# Editing a minibinder against an ArnR1-like winged helix domain

The target, an ArnR1-like winged helix-turn-helix domain-containing protein from a Candidatus Lokiarchaeota archaeon: MEKTAHDPSEKDKETLLSFRYLLGEMGIQMLVAIYRGANTKTAIQLLSGVPMSCVIGRLPVLLNLNLVYQTQEEYHVTEKGIQFLKVTDQD

The starting design, a 92-residue minibinder: NQEEEEELSEEELEEILSKFPKKLQRLARRIIKAIKEEKLDELKEAFQDFNEELDKILASGDPSYGESFMRAVKIFNKYGIREFIKLMELLQ

Predicted complex (target, then binder):
């Protein structure tokens, strides 16, 4: 009987999946918007439909979880953010 | 200091919570309690409820929730995220 190869990211998948409780629906929609190319607060608002006050409030969460990084005034998805989107079927 | 643990003192945490309206403060205290009791499922639920209430506050456009409130939210979220990750690592 062939032994199933150990999935080296199983623990990481569980951790990533749990971030949905920290992001909430609005945070997830913002991350999707950033993945699709929205890189400013205004672009994130427009593409995600999330109110600007919530965009401002949720961006620190995305940064603190290292799902997004910021360079100057632009936001970009990280590798971890892409993995989160894949694990949650949002890509 | 030898490690940059972003631990807030009890005094600092109470200062932050004092900036929250009562309902949000109660939800933040549920998060703190779940962290202290190391109950991950309760922490997930408390964070979800906290974020839902926070979203309502922010979407309301109430001008009383200005920079001081937003700063407190940022600090509390950083604390809560840090502790959430620690608990995930402890229990896995």
């Amino acid at each position: 009987m062939e032994k199933t190869a150990h999935d080296p990211s199983e623990k990481d998948k569980e951790t990533l999946l749990s971030f949905r409780y920290l992001l909430g629906e609005m945070g997830i929609q913002m991350l999707v918007a950033i993945y699709r190319g929205a890189n400013t607060k205004t672009a994130i608002q427009l593409l995600s439909g999330v109110p600007m006050s919530c965009v401002i409030g949720r961006l620190p969460v995305l940064l603190n979880l290292n799902l997004v990084y910021q360079t100057q005034e632009e936001y970009h998805v990280t590798e971890k953010g892409i993995q989160f989107l894949k694990v949650t079927d949002q890509d | 200091n030898q490690e940059e643990e972003e631990e807030l003192s009890e005094e600092e945490l109470e200062e932050i919570l004092s900036k929250f309206p009562k309902k949000l403060q109660r939800l933040a205290r549920r998060i703190i309690k779940a962290i202290k009791e190391e109950k991950l499922d309760e922490l997930k639920e408390a964070f979800q409820d906290f974020n839902e209430e926070l979203d309502k506050i922010l979407a309301s456009g109430d001008p009383s929730y200005g920079e001081s409130f937003m700063r407190a939210v940022k600090i509390f979220n950083k604390y809560g995220i840090r502790e959430f990750i620690k608990l995930m690592e402890l229990l896995q």

The site is mostly helical. One stretch of the target, from K11 to M26, includes T15, S18, Y21 and L22. Another, from P51 to L65, includes S53, C54, I56, R58, P60 and V61. The binder faces them with its helices 3 and 4.

All structures and effects on binding here are computed predictions, not measurements. Each trial edits the best design so far, called the working design, and is compared with it.

## 1. What does E6A do near the N-terminus?

The binder's E6 sits in a loop and has no lasting contact with the target. With E6A, predicted affinity is essentially unchanged, and the working design stays as it is. Alanine makes no contact either, so this charge seems to matter little.

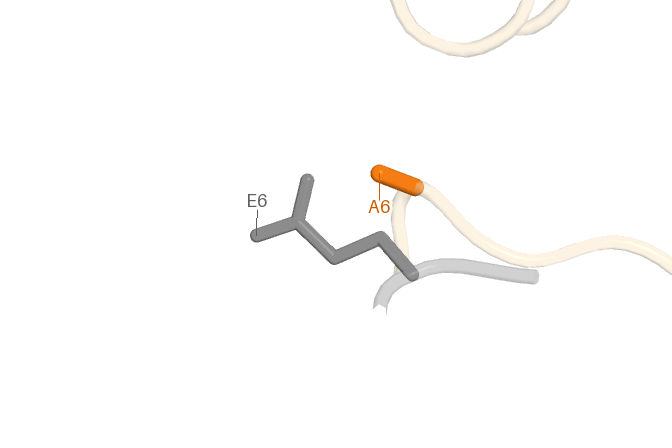
E6A, with no target residue close enough to draw; close-ups show the old side chain in gray, the new one in orange and target residues in blue. These views use one predicted model apiece and draw its polar contacts as dashes; the text goes by what most predictions agree on, which may be fewer bonds.

## 2. How does Q2I fare in the same loop?

Q2I replaces a polar binder residue, also clear of the target, with a hydrophobic one. The design ranks about the same, and the edit is not kept. Isoleucine finds no partner. At the other end of the binder, Q92 loses contact with the target's K11 at no apparent cost.

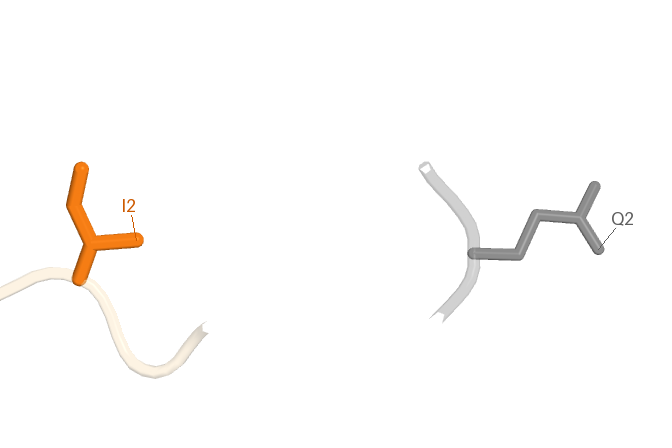
Q2I, with the old binder laid onto the new pose and no target residue close enough to draw.

## 3. What happens when D55N removes a charge?

D55, on binder helix 3, rests against the target's M26 and forms a salt bridge with its R58. D55N is strongly disfavored by the calculation and is dropped.

Asparagine still reaches M26, but the salt bridge is gone. The binder's N51 also loses its backbone hydrogen bond to R58, and its K74 leaves the target's P60. Because the two side chains are so similar in size, the negative charge is probably what counts.

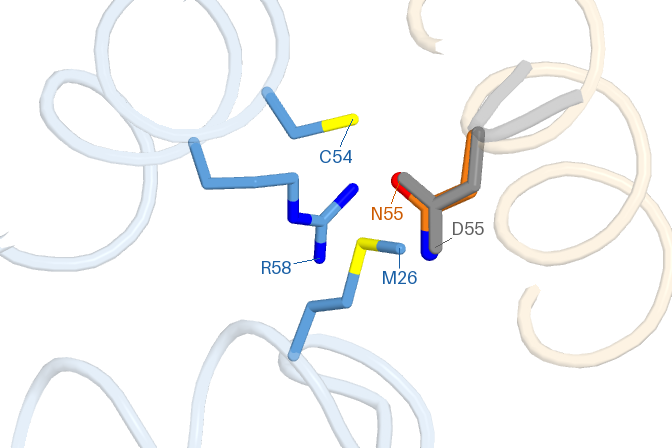
D55N beside the target's M26, C54 and R58.

## 4. What does the branched side chain of M88I do?

M88, on binder helix 4, lies against the target's T15 and S18. M88I leaves the modelled interface about as good as before and is not adopted. Isoleucine keeps T15 but gives up S18, suggesting that an exact fit is unnecessary here.

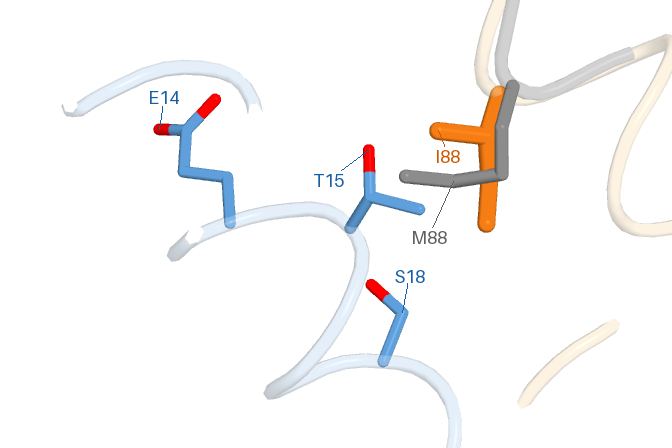
M88I beside the target's E14, T15 and S18.

## 5. How do Q2I/L87V/M88F fare together?

Of these binder residues, only M88 holds a contact, with the target's T15 and S18; Q2 and helix 4's L87 have none. The combination ranks level with the working design, which stays.

Phenylalanine keeps both partners and adds the target's E14, while I2 and V87 remain unengaged. The binder's Q48 loses the target's Y21, and Q92 loses K11 and its hydrogen bond to T15. Gains and losses may cancel, or all may be minor.

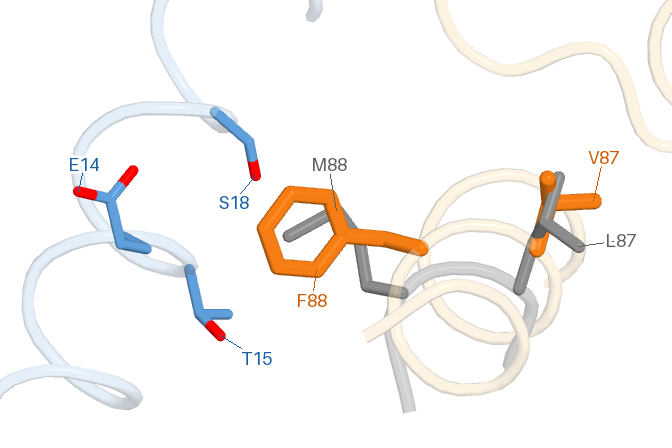
M88F and L87V with the target's E14, T15 and S18.

## 6. What comes of shortening a side chain with M70A?

The binder's M70 reaches from helix 4 to the target's I56. M70A is predicted to diminish binding sharply, so methionine stays. Alanine no longer engages the target. The likely cost is the hydrophobic contact with I56, which a lone methyl group is too short to make.

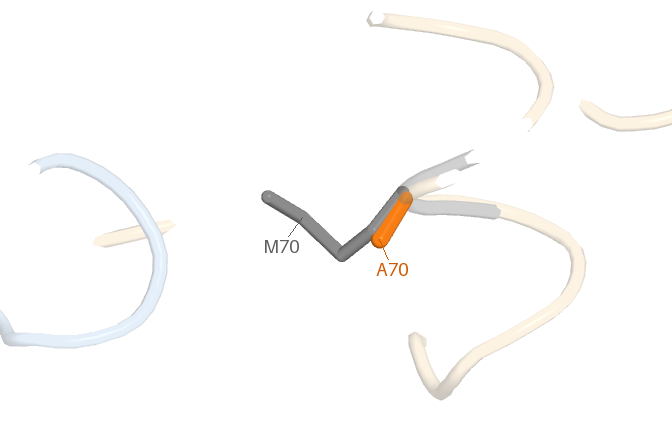
M70A, with the old binder laid onto the new pose and no target residue close enough to draw.

## 7. What does K44R do beside a tyrosine?

K44, on binder helix 3, lies against the target's Y21, and K44R preserves its positive charge. Predicted affinity is lower, and the edit is set aside.

Arginine keeps Y21 and adds a hydrogen bond to the target's S18, while the binder's Q92 loses its bond to T15. That trade does not clearly explain the result, but it shows that a new hydrogen bond need not be a net gain.

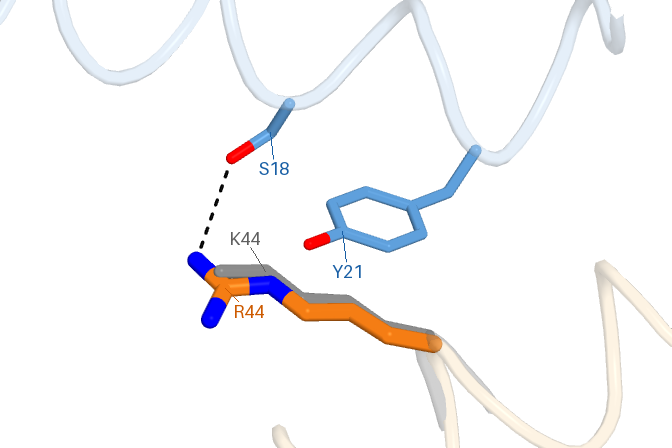
K44R beside the target's S18 and Y21.

## 8. What is the effect of K44R/L58V/K78R?

The binder's K44 contacts the target's Y21, and K78 on helix 4 grazes N64. L58, on binder helix 3, sits against the target's S53 and C54, with a backbone hydrogen bond to S53. This variant ranks much worse and is discarded.

It cannot be placed reliably on the target, so its contacts are unknown. K44R already carries a predicted cost, and the shorter, β-branched valine may add to it, though neither L58V nor K78R is isolated.

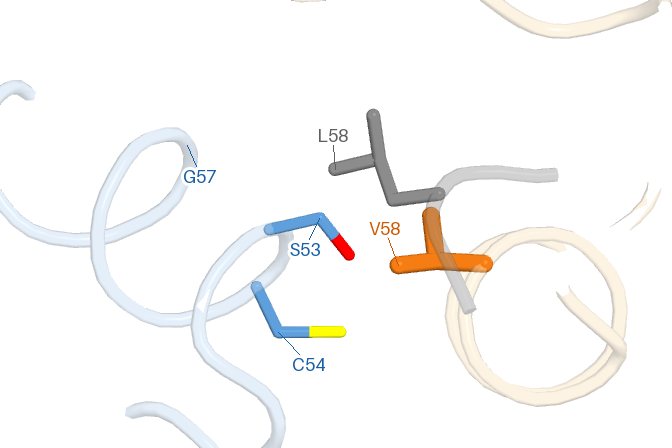
L58V with the target's S53, C54 and G57.

## 9. How does the interface respond to L58S/A59N/K74V?

The binder's L58 engages the target's S53 and C54, its neighbor A59 brushes the same pair, and K74 on helix 4 rests on the target's P60. The modelled interface deteriorates, and none of the edits is kept.

Only glancing contacts remain at these positions: serine with the target's M26, P51, S53 and C54, asparagine with M26 and P51, and valine with G57. The binder's N51 also loses its hold on the target's R58. Shorter side chains at 58 and 74 may loosen the fit, but the edits' effects cannot be separated.

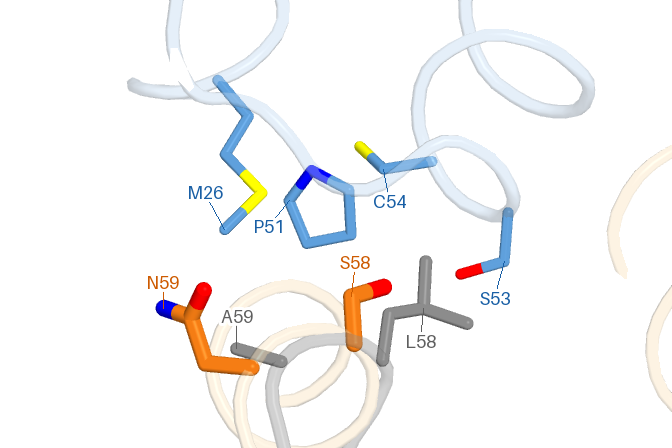
L58S and A59N with the target's M26, P51, S53 and C54, the old binder laid onto the new pose.

## 10. Where does Q48E/R82K/M88Q rank?

The binder's Q48, on helix 3, touches the target's Y21, and M88 touches T15 and S18. R82, on helix 4, has no regular partner on the target. The calculation shows no real preference, so the working design stands.

Glutamate keeps Y21 and lysine stays unengaged. Glutamine keeps T15 and hydrogen-bonds to S18, while the binder's Q92 lets go of K11. Position 88 appears to accept polar as well as hydrophobic side chains, plausibly because its partners are small and polar.

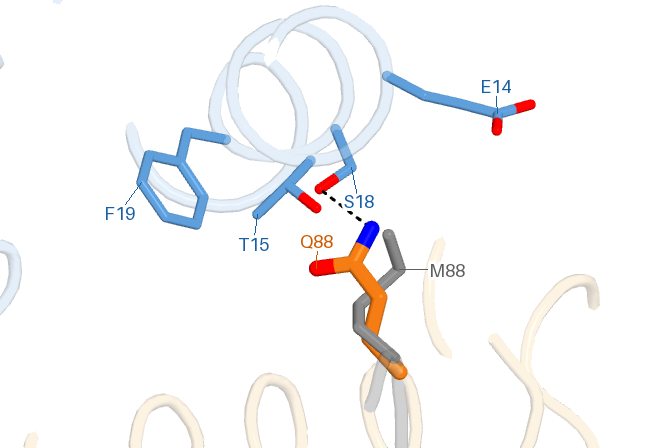
M88Q with the target's E14, T15, S18 and F19.

## 11. What happens when N51D/D55K/K78A rearranges charges?

N51, on binder helix 3, hydrogen-bonds to the backbone of the target's Y21 and L22, and both bonds to and lies against its R58. The binder's D55 pairs with that arginine and touches M26, while K78 skims N64. Predicted affinity is far lower, and the set is rejected.

No dependable binding mode emerges. Aspartate lacks the amide hydrogens that asparagine can donate to backbone carbonyls, and lysine at 55 would bring a positive charge toward the target's R58. Either could contribute.

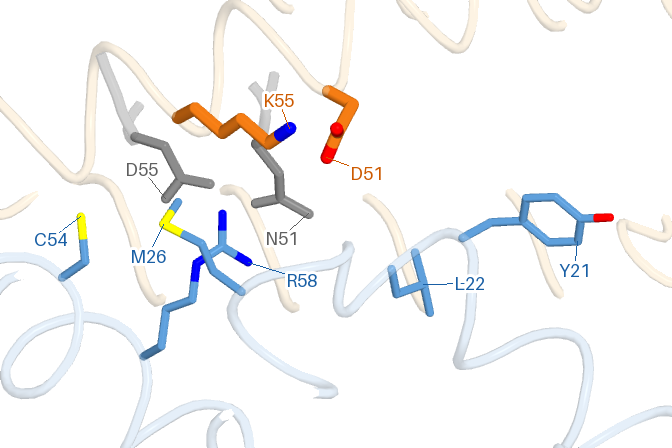
N51D and D55K with the target's Y21, L22, M26, C54 and R58.

## 12. What does N51M do on its own?

N51M puts a flexible, nonpolar side chain where the binder's asparagine links the target's Y21, L22 and R58. The calculation heavily disfavors it, and asparagine stays.

The binder's position on the target becomes uncertain. This single edit isolates position 51, where the likely problem is that methionine cannot reproduce the amide's hydrogen bonds.

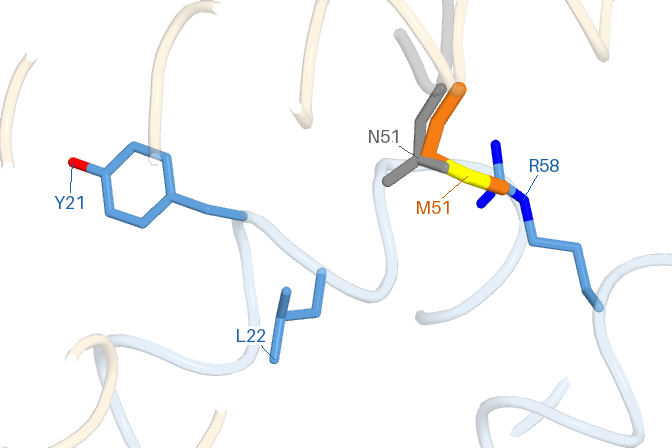
N51M with the target's Y21, L22 and R58, the variant laid onto the earlier design's pose.

## 13. How does N51I/L58I/I81L fare?

The binder's N51 bonds to the target's Y21, L22 and R58, and its L58 meets S53 and C54. I81, on helix 4, nestles among the target's hydrophobic L22, V61 and L65. The modelled interface deteriorates severely, and the edits are dropped.

The prediction settles on no trustworthy arrangement. Losing the amide at 51 could be enough, as N51M suggests, so little can be concluded about the two swaps between leucine and isoleucine.

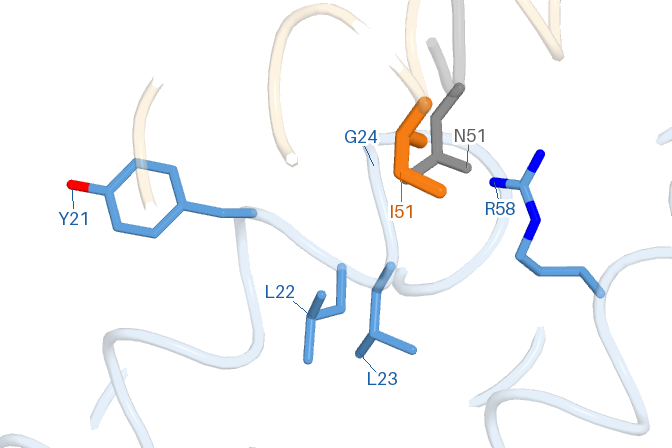
N51I with the target's Y21, L22, L23, G24 and R58.

## 14. What follows when D55G removes a side chain?

D55G takes away the binder aspartate that touches the target's M26 and pairs with its R58. The design ranks far worse, and aspartate is retained.

Glycine has only faint contact with the target's M26, C54 and R58. It may also destabilize the helix, but the lost salt bridge is the explanation that fits D55N too.

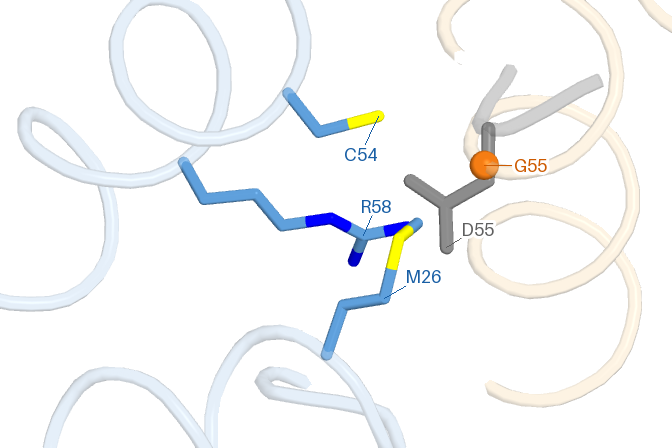
D55G beside the target's M26, C54 and R58.

## 15. What does A59V/F84L/M88F do?

The binder's A59 lightly touches the target's S53 and C54. On helix 4, F84 covers the target's S18 and L22, and M88 meets T15 and S18. These edits are predicted to diminish binding greatly and are not carried forward.

The complex is too uncertain for contacts to be read. Since M88F is tolerated in trial 5, suspicion falls on the lost ring at 84 or the added bulk at 59, though neither is tested alone.

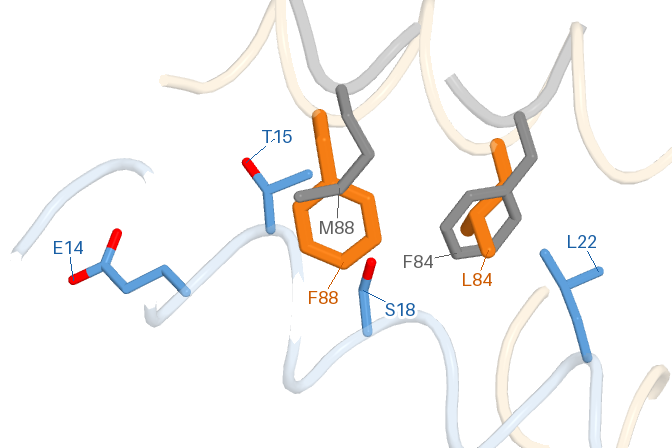
M88F and F84L with the target's E14, T15, S18 and L22.

## 16. What is the effect of L58P?

L58P replaces the binder leucine that lies against the target's S53 and C54 and bonds to S53 through its backbone. Predicted affinity is much lower, so leucine stays.

The binder has no well-defined placement. Proline lacks a backbone NH and may distort helix 3. It also gives up leucine's shape, as do the valine, serine and isoleucine variants, all disfavored in their combinations.

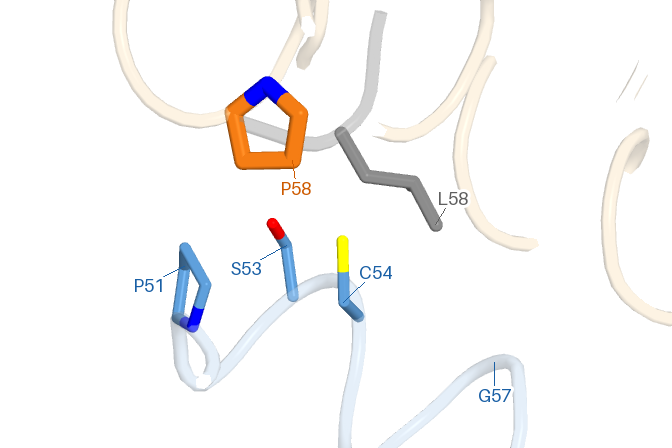
L58P with the target's P51, S53, C54 and G57.

## 17. How does I57V/E67P/K78A compare?

The binder's I57, on helix 3, and E67, on helix 4, make no sustained contact with the target, while K78 just reaches its N64. The combination is favored by the calculation and becomes the working design.

Valine and proline stay unengaged, and alanine still grazes N64, so the contacts do not explain the gain. A subtle change in the binder's own shape or rigidity is possible, but no single edit can be credited.

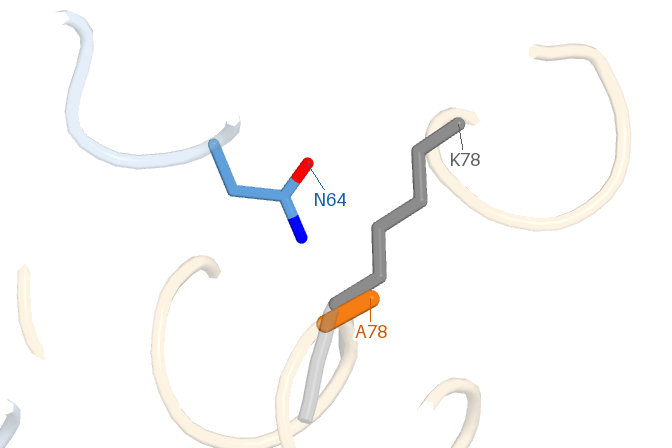
K78A beside the target's N64.

## 18. What does the hydroxyl of F47Y do?

F47, on binder helix 3, sets its ring against the target's L22. With F47Y, the modelled interface improves, and the edit joins I57V/E67P/K78A in the working design.

Tyrosine keeps the L22 contact and shows no new hydrogen bond to the target. The ring presumably preserves the hydrophobic fit, but the contacts leave the hydroxyl's benefit unexplained.

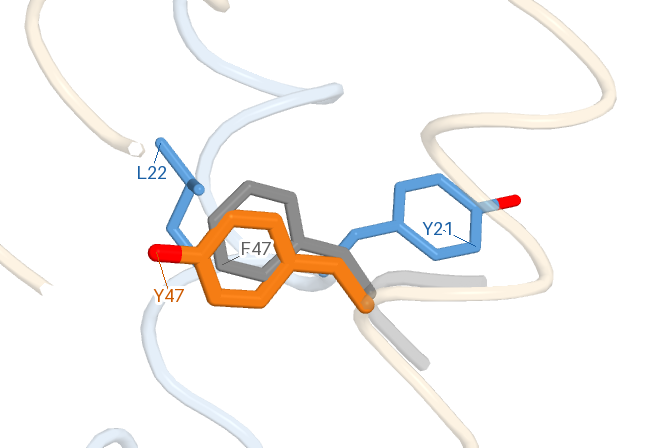
F47Y beside the target's Y21 and L22.

## The final design and what the target wants

The best design overall carries F47Y/I57V/E67P/K78A, ranks better than the start and has a confidently predicted interface: NQEEEEELSEEELEEILSKFPKKLQRLARRIIKAIKEEKLDELKEAYQDFNEELDKVLASGDPSYGPSFMRAVKIFNAYGIREFIKLMELLQ

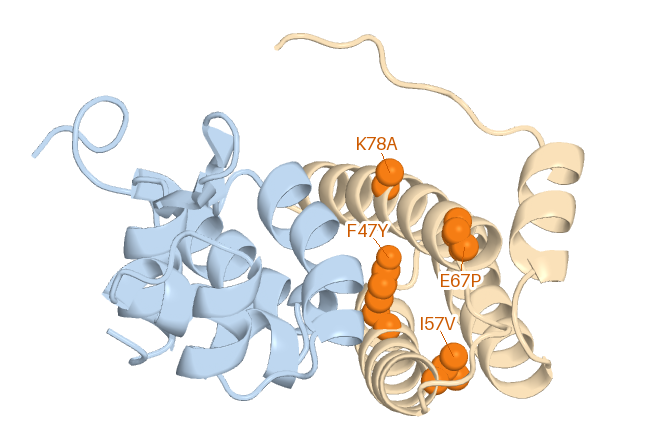
The whole final complex, with the target in pale blue, the binder in pale orange and side chains that differ from the start as orange spheres.

The predictions favor a polar core on binder helix 3. Asparagine at 51 bonds to the backbone of the target's Y21 and L22 and to its R58, while a negatively charged aspartate at 55 pairs with the same arginine. Every variant that changes either ranks far worse.

Around that core, they favor hydrophobic contacts: the binder's M70 reaching the target's I56, its L58 against S53 and C54, and an aromatic ring at 47 against L22, with tyrosine ahead of phenylalanine. The binder's K74, N77, I81 and F84 line the target's P60, V61, L65, L22 and S18, but none is tested alone. Lysine is preferred to arginine at binder position 44, whereas position 88 and the N-terminal loop appear permissive. I57V/E67P/K78A is favored as a set.

By these calculations, a binder should avoid losing the amide at 51 or the charge at 55, trimming 70 to alanine, and putting proline at 58.